# Mutating a minibinder against a hemerythrin-like protein

The binder covers a mostly helical surface on a hemerythrin-like domain-containing protein from Streptosporangiales. Alanines and other nonpolar side chains form the middle of this surface, with acidic residues and proline-containing loops around its edges.

Target sequence: MATDVISLIKEDHRDVESIFERLQKVPENRPALVAELAAKFVAHARAEESEVYPLLEKRDREEAGEVRHGAEEHHEAEETLAQLMAADPDGPEFDSILQELVAAVSHHVQEEETDILPALEKAVPAAERVRLGKVFSQAKAQELQSPPKPRQRSKDELLHQAEELGIQGRSAMSKEELLKAVKNKQG

The starting design is a minibinder of 66 residues in three helices: MFFDFIFDFFRRMGRRERRRVYRQVRRNYRKYRKKFRRGKVDLEDFRAYRKSYYWYVRAYLEVARQ

Computed backbone of the complex, before any changes:
Amino acid sequence: MATDVISLIKEDHRDVESIFERLQKVPENRPALVAELAAKFVAHARAEESEVYPLLEKRDREEAGEVRHGAEEHHEAEETLAQLMAADPDGPEFDSILQELVAAVSHHVQEEETDILPALEKAVPAAERVRLGKVFSQAKAQELQSPPKPRQRSKDELLHQAEELGIQGRSAMSKEELLKAVKNKQG
Amino acid sequence: MFFDFIFDFFRRMGRRERRRVYRQVRRNYRKYRKKFRRGKVDLEDFRAYRKSYYWYVRAYLEVARQ
Repeated sequence: MATDVISLIKEDHRDVESIFERLQKVPENRPALVAELAAKFVAHARAEESEVYPLLEKRDREEAGEVRHGAEEHHEAEETLAQLMAADPDGPEFDSILQELVAAVSHHVQEEETDILPALEKAVPAAERVRLGKVFSQAKAQELQSPPKPRQRSKDELLHQAEELGIQGRSAMSKEELLKAVKNKQG
Repeated sequence: MFFDFIFDFFRRMGRRERRRVYRQVRRNYRKYRKKFRRGKVDLEDFRAYRKSYYWYVRAYLEVARQ
């Protein structure tokens, strides 16, 4: 069943907000919750930037500033999200980074739902918003695809990994010896 | 692309900071994998986390090679 893009966007916002709540309530599952948040938020942001914001700007030129600002907020939130993904889930910085991310995303959601989405509803007929919903969902699905399979690692890549893992004698190893040593250290 | 935002994150850092961040991400992964091996994390949650970890590793290696 095709659904209005405005409803789909709001559903994504509720999903993200639910993940934030679970991050506070279920700290033992933070790594998996952060991974879910990253996948869902980035797919949502990219689909809006590729399929929704350009259409709104075309149909309502006065919204050009708002959609540019919305995209900037996505990129800023993504930077904070990368910091959160890198932080120790048990460390003191995780909570402060999480609160920064929550504030940034909540502000963005508020502005989008009070400005951009009403403008989209006014500028784009309901039947077209349903068609846009399908396109938006397809774009999100494409962004949520599994990462490309890693290229077979070159000897240079394996040497770098071995250096980071503290593997001794790595410069004298063959590519196959490096792969085995790196695999053993990574488990 | 999901991968692109992690690239940008690493590119804005110096080499020493990138290595420090990467080592922390690796430590986070090893801790969570230990919990999974002990039955404290279900398979679906571990798979989701491992996927994001592989993106981080790929992004780090690509930036470090440049």

All structures and effects on binding described here are computed predictions, and none is a laboratory measurement.

At the start, binder helix 1 lays F2, F5 and F9 across the target helices that carry V42 and A82. Helix 2 follows the target loop from A87 to D90, and helix 3 reaches target P31, M85 and P147. Each variant is made from the best design so far, called the current lead, and compared with it.

## The proline loop and the flank around target E164

W55D replaces a tryptophan on binder helix 3 that rests against target P147 and P148. Predicted affinity falls sharply, and the starting design remains the lead. The variant cannot be placed on the target with confidence, so its contacts are unknown. A plausible cause is the cost of putting a carboxylate beside nonpolar proline rings on an already acidic target.

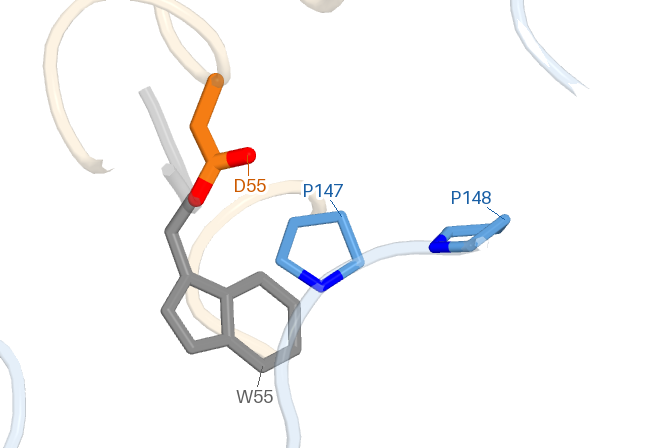
W55D beside target P147 and P148, with the old side chain in gray, the new one in orange and target residues in blue. The close-ups each come from a single predicted structure, whose polar contacts are dashed; the text goes by what most predictions agree on, which may be fewer bonds.

F7Y adds a hydroxyl to a helix 1 phenylalanine that has no stable contact with the target. The result is a large predicted gain, and this variant becomes the current lead. Y7 makes no lasting contact either, but the binder shifts: its Y29 now lies against target E164, and its R33 hydrogen bonds to the backbone of that glutamate. The benefit appears indirect, and the contacts do not explain how the hydroxyl brings it about.

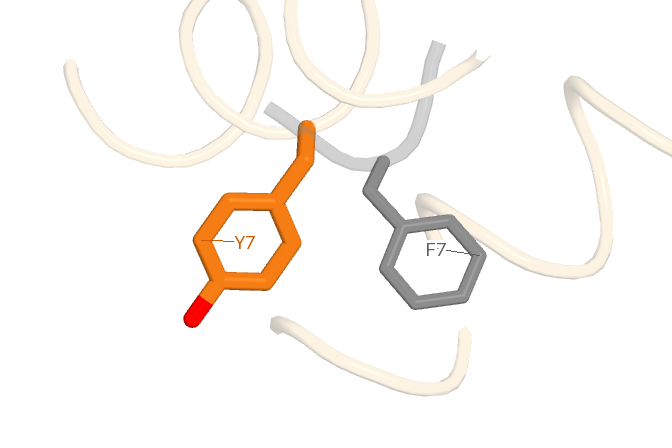
F7Y on the binder, with no target residue near enough to be drawn.

R33H changes the helix 2 arginine that bonds to the backbone of target E164. The variant ranks far worse and is dropped. H33 finds no regular partner, the binder moves, and its Y29 also leaves target E164. Histidine is probably too short to donate the same hydrogen bond, and it gives up most of the positive charge that suits this acidic flank.

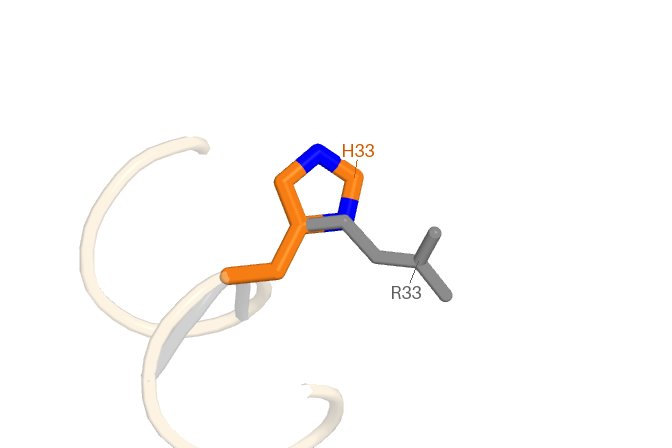
R33H, with the earlier binder superposed on the new pose and no target residue within drawing distance.

On helix 3, R58V removes an arginine that forms a salt bridge with target E157. The predicted loss is large, so R58 stays. Valine only grazes target R153 and Q161. Binder Y29 and R33 let go of target E164, while binder Y22, R26 and Y53 make new contacts with it. The cost may come from the missing charge, this rearrangement or valine's poor fit in helices, and the variant does not separate them.

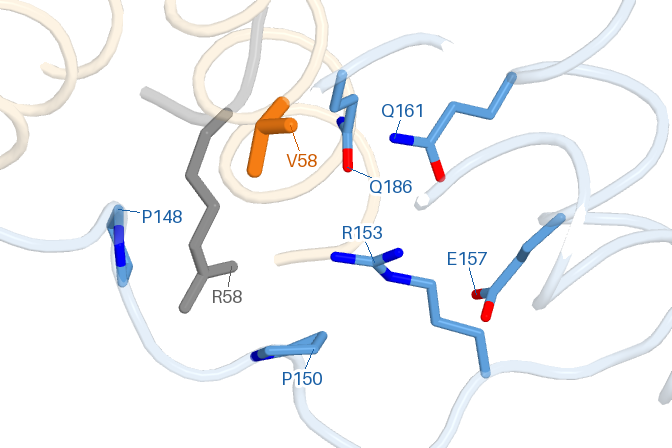
R58V with nearby target residues, including P148, R153, E157 and Q161.

## The nonpolar center and its borders

F5H alters the helix 1 phenylalanine seated among target V42, E78, L81, A82 and M85. It ranks far below the current lead and is not kept. No reliable bound arrangement emerges. Histidine is also a flat ring, but it is smaller and carries nitrogens that need hydrogen bond partners, which this largely nonpolar hollow probably cannot supply.

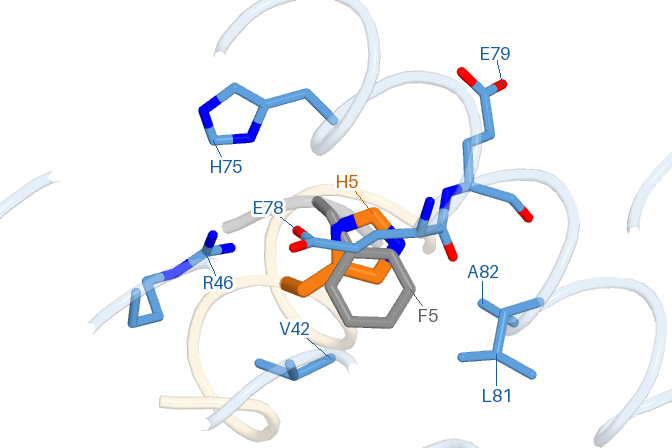
F5H among target V42, R46, H75, E78, E79, L81 and A82.

Y49Q exchanges the helix 3 tyrosine lying on target P31 for glutamine. Predicted affinity drops steeply, and Y49 is retained. The binder's placement is too uncertain to assign new contacts. Aromatic faces pair well with proline rings, and a flexible amide likely offers too little nonpolar surface to do the same job.

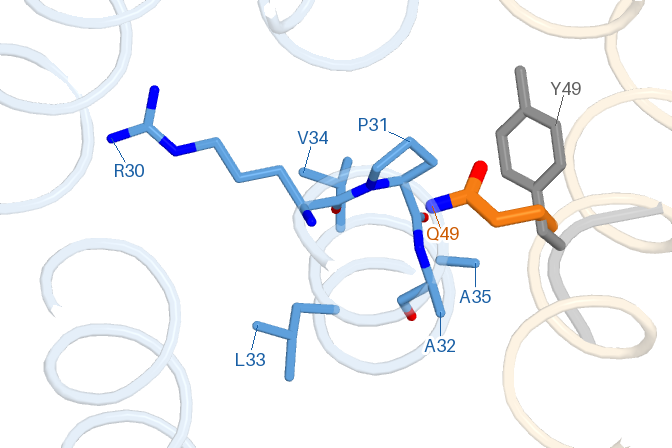
Y49Q superposed on the earlier pose, beside target residues R30 through A35.

R26Q neutralizes a helix 2 arginine that leans on target H160 and forms salt bridges with target E163 and E164. This variant ranks worse, leaving the lead unchanged. Q26 holds no persistent contact, and binder Y29 again comes away from target E164. A long, positive side chain seems better suited to these glutamates than a shorter, neutral one.

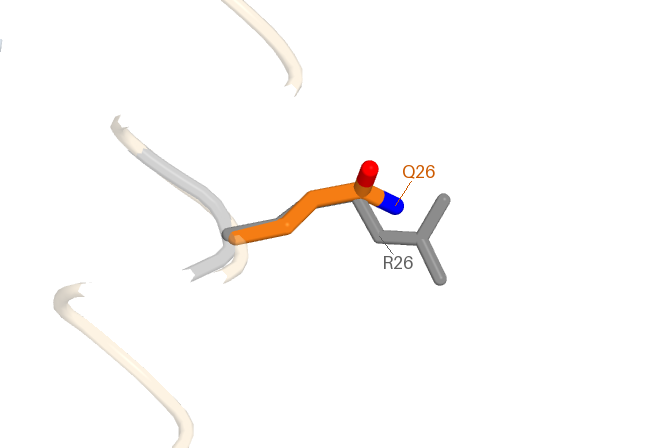
R26Q, with the earlier binder overlaid on the new pose and no target residue close enough to show.

F9W enlarges the helix 1 ring that sits on target A82 and Q83. The outcome is a predicted loss, and the lead keeps F9. Tryptophan reaches target E79 and A86 as well, but the binder shifts. Its F5 trades target V42 and L81 for E79, and its F2 trades target A39 for M85. In this setting, the extra bulk may pull neighboring side chains out of better positions.

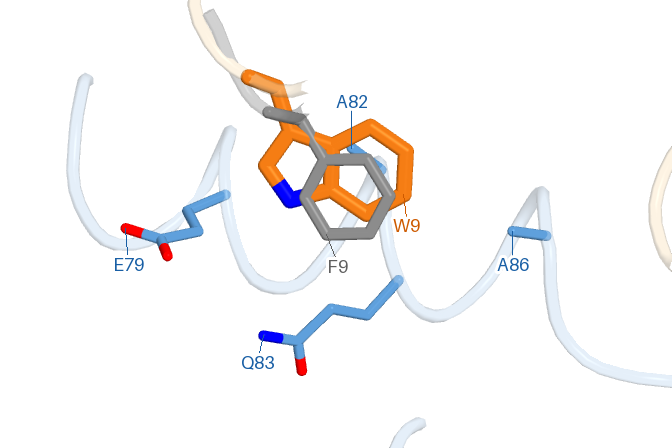
F9W against target E79, A82, Q83 and A86.

Y49K puts lysine in place of the helix 3 tyrosine that covers target P31. A large predicted loss follows, and the variant is set aside. As with glutamine, there is no dependable picture of the complex. Both results suggest that this position needs a broad ring surface, and that positive charge is no substitute even on an acidic target.

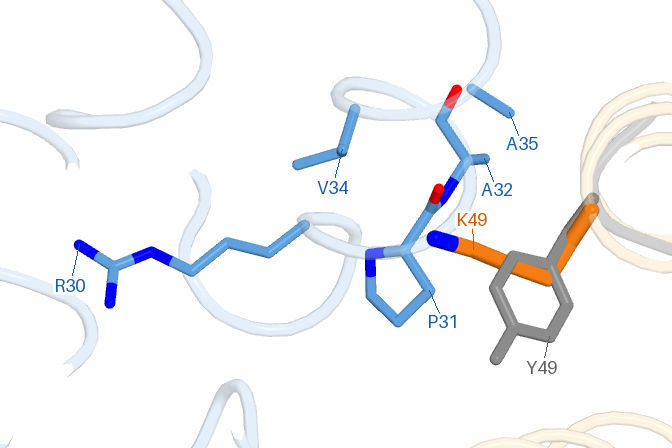
Y49K superposed on the earlier pose, near target R30, P31, A32, V34 and A35.

F2L changes the phenylalanine at the start of helix 1, which touches target A39 and V42. Predicted affinity rises, making F2L/F7Y the current lead. Leucine stays on target V42 and meets A38 in place of A39. A smaller, branched hydrophobic side chain may settle more easily on this shallow, alanine-rich surface than a rigid ring does.

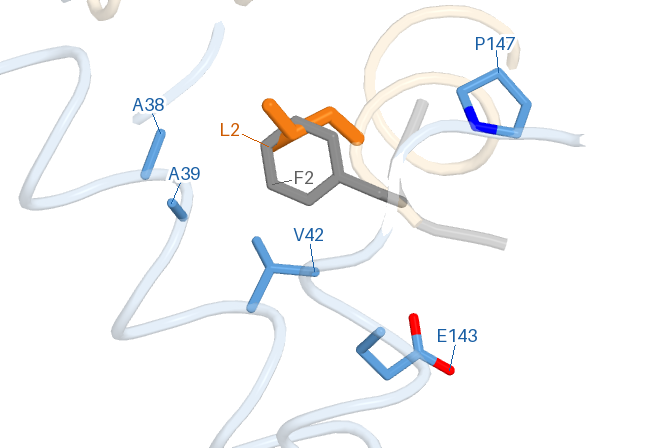
F2L with target A38, A39, V42, E143 and P147.

## The rim along binder helices 2 and 3

K31H replaces the helix 2 lysine that pairs with target D88 and D90. The ranking is about the same, and the mutation is not carried forward. Histidine keeps neither salt bridge, and the one between binder R58 and target E157 also disappears. Such ion pairs may add little when water can solvate both partners. This also suggests that the broken bridge alone does not account for the R58V result.

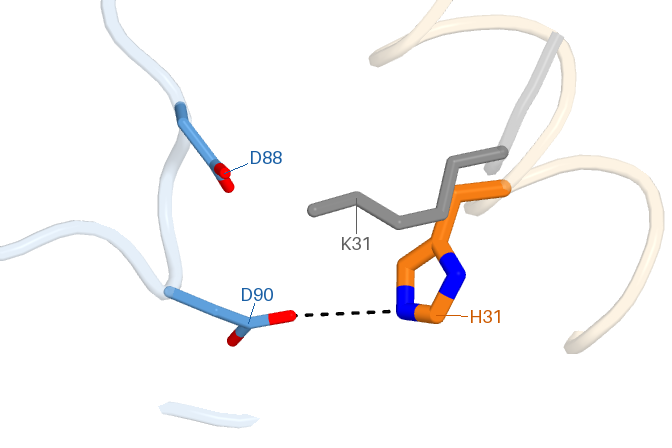
K31H next to target D88 and D90.

R37H changes a helix 2 arginine with no consistent target partner. Predicted affinity holds roughly level, so the lead stands. H37 likewise forms no stable contact. Elsewhere, binder W55 picks up target P148 and binder R58 loses its bridge to target E157. Position 37 probably lies too far out on the rim for this exchange to matter.

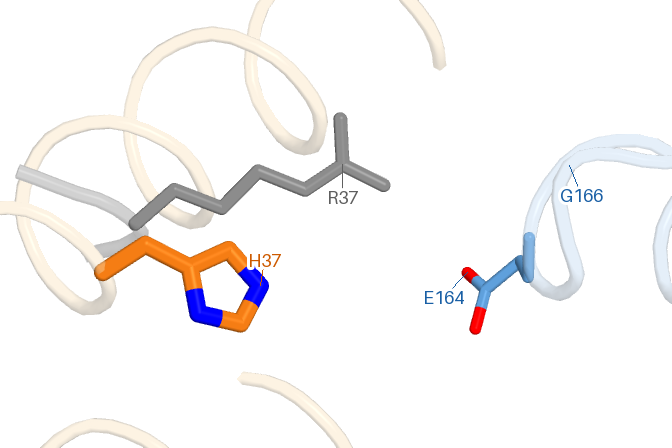
R37H in the vicinity of target E164 and G166.

Y32E swaps a helix 2 tyrosine resting on target P31 for glutamate. There is no clear predicted gain or loss, and Y32 stays. Glutamate still lies against the proline, presumably through its methylene groups, while binder R65 comes near the similarly charged target R151. Of the binder tyrosines at this proline, Y32 appears much easier to replace than Y49.

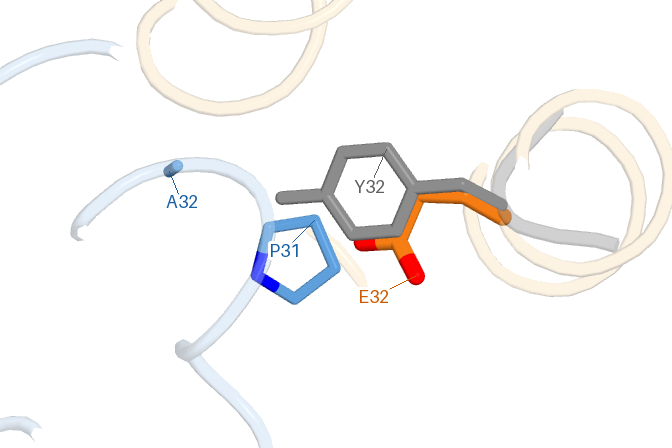
Y32E beside target P31 and A32.

A48S adds a hydroxyl to a helix 3 alanine that only brushes target A35. It ranks alongside the current lead and is not adopted. Serine makes the same glancing contact. Binder L2 gains target A39 and binder W55 gains target P148, while the bridge from binder R58 to target E157 is lost. Either small side chain seems to fit this marginal site.

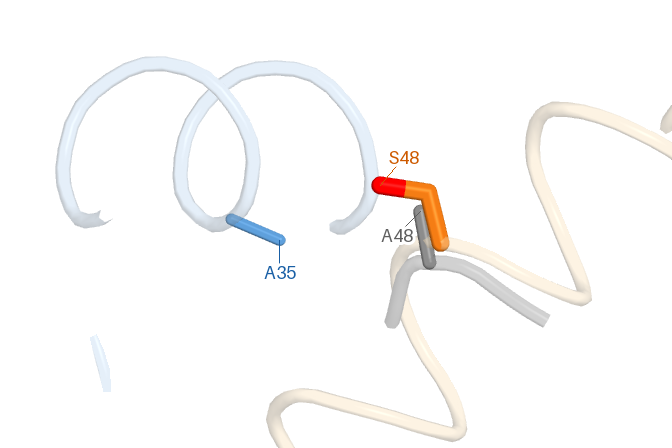
A48S opposite target A35.

## The patch around target A82 and M85, and the proline loop

F9D puts aspartate where the helix 1 phenylalanine covers target A82 and Q83. Predicted affinity falls a long way, and the variant is discarded. Its position on the target is unresolved. Aspartate removes the nonpolar cover and would bring a negative charge near target E79, and both changes are likely to be unfavorable.

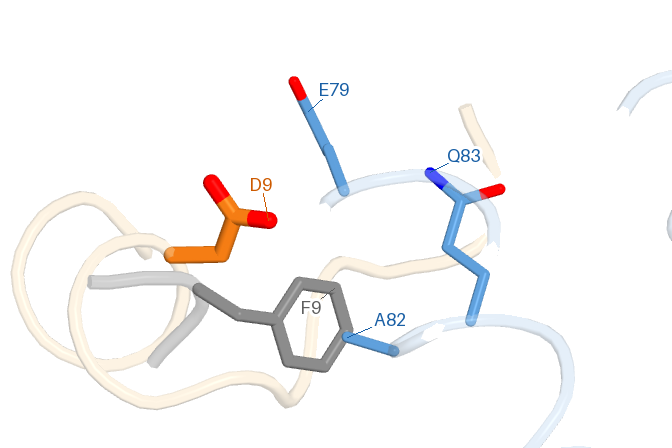
F9D superposed on the earlier pose, with target E79, A82 and Q83.

Y56Q replaces a helix 3 tyrosine that contacts target M85 and hydrogen bonds to the backbone of target A82. The variant ranks better, and F2L/F7Y/Y56Q becomes the current lead. Glutamine still lies against target M85 and now bonds to that residue's backbone. Binder L2 also gains target A39, and binder F9 gains target A86. The slimmer side chain may let helix 1 settle more closely while preserving a polar anchor.

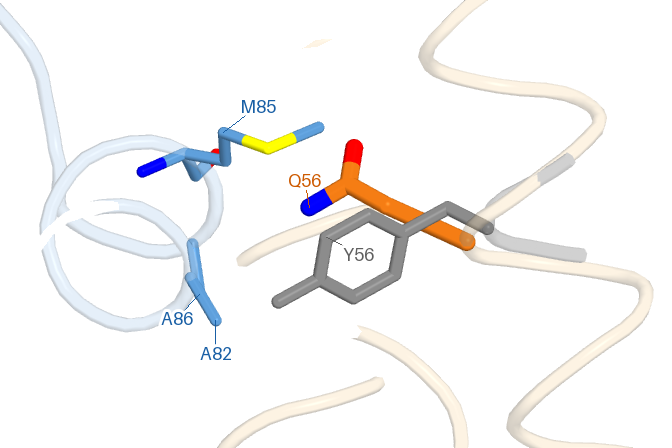
Y56Q with target A82, M85 and A86.

W55I substitutes isoleucine for the helix 3 tryptophan, which in this lead touches target S146 and P147. Predicted affinity is essentially unchanged, and the lead keeps W55. Isoleucine makes no sustained contact, and binder L2 slips off target A39. The ring's contact with the loop therefore looks dispensable here. The large predicted loss with W55D more likely reflects aspartate's charge or weak helix preference, although the two mutations are made in different leads.

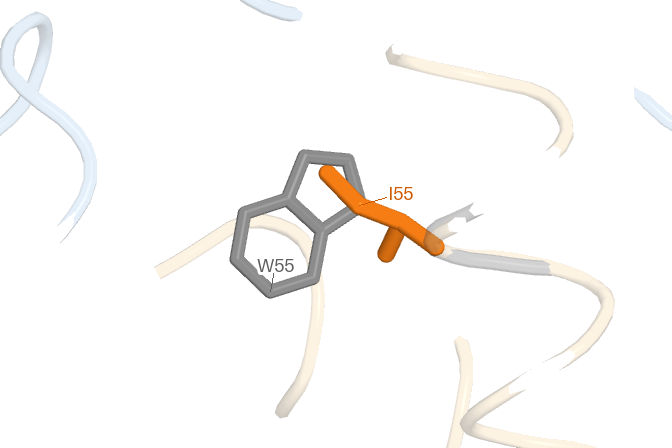
W55I, with the earlier binder placed on the new pose and no target residue near enough to appear.

F9W is now made in F2L/F7Y/Y56Q, where the binder's phenylalanine lies on target A82, Q83 and A86. It ranks about level with the current lead and is not taken forward. The pose shifts, but tryptophan touches the same residues, and binder F5 keeps its partners this time. The smaller side chains at binder positions 2 and 56 may leave room for the larger ring, though neither mutation can be credited separately.

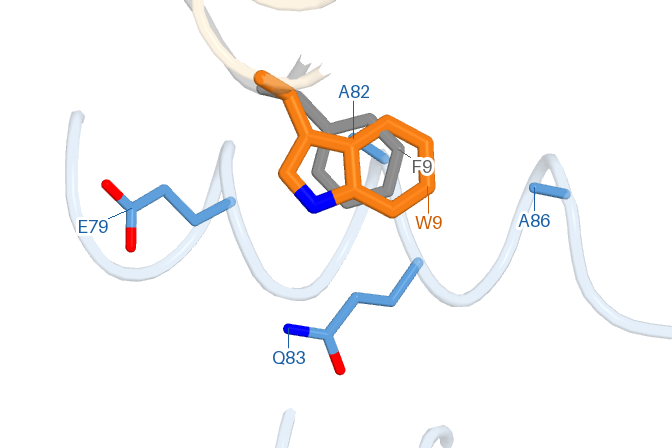
F9W in the F2L/F7Y/Y56Q background, beside target E79, A82, Q83 and A86.

## The interface as a whole

The best design overall is F2L/F7Y/Y56Q, which ranks far better than the start and has a confidently predicted interface.

Final sequence: MLFDFIYDFFRRMGRRERRRVYRQVRRNYRKYRKKFRRGKVDLEDFRAYRKSYYWQVRAYLEVARQ

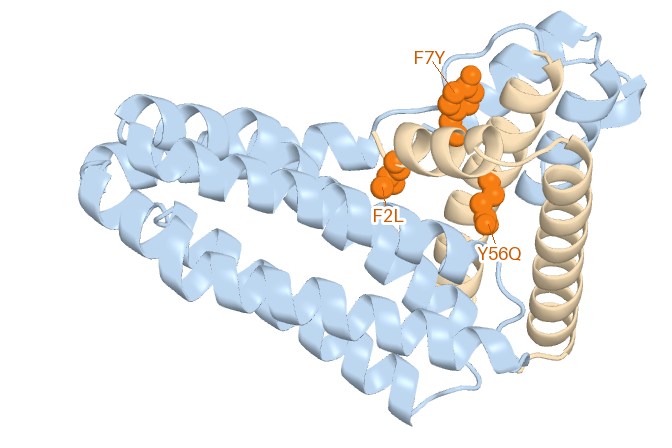
The whole final complex, with the target in pale blue, the binder in pale orange and the side chains that differ from the start as orange spheres.

The predictions favor a binder that covers the target's nonpolar center with hydrophobic side chains of fitting size. Binder F5 in the hollow by target V42, L81 and M85, binder F9 over target A82 and A86, and binder Y49 on target P31 appear to carry the interface. Extra bulk brings no predicted gain nearby: leucine is preferred to phenylalanine at binder position 2, a backbone-bonding glutamine is preferred to tyrosine at 56, and tryptophan at 9 is neutral at best.

Toward the acidic flank around target E164, the predictions favor keeping arginine at binder positions 26, 33 and 58, even though their earlier polar contacts do not persist in the final complex. Each replacement tried there also separates binder Y29 from target E164. That contact first appears with tyrosine at binder position 7, which is strongly favored despite having no stable target contact of its own. Binder positions 31, 32, 37 and 48 tolerate the mutations tried, and 55 accepts isoleucine.

The changes to avoid, according to these predictions, are polar or charged replacements for the binder's rings at 5, 9 and 49, aspartate at 55, and shorter, largely uncharged residues in place of the arginines at 26, 33 and 58.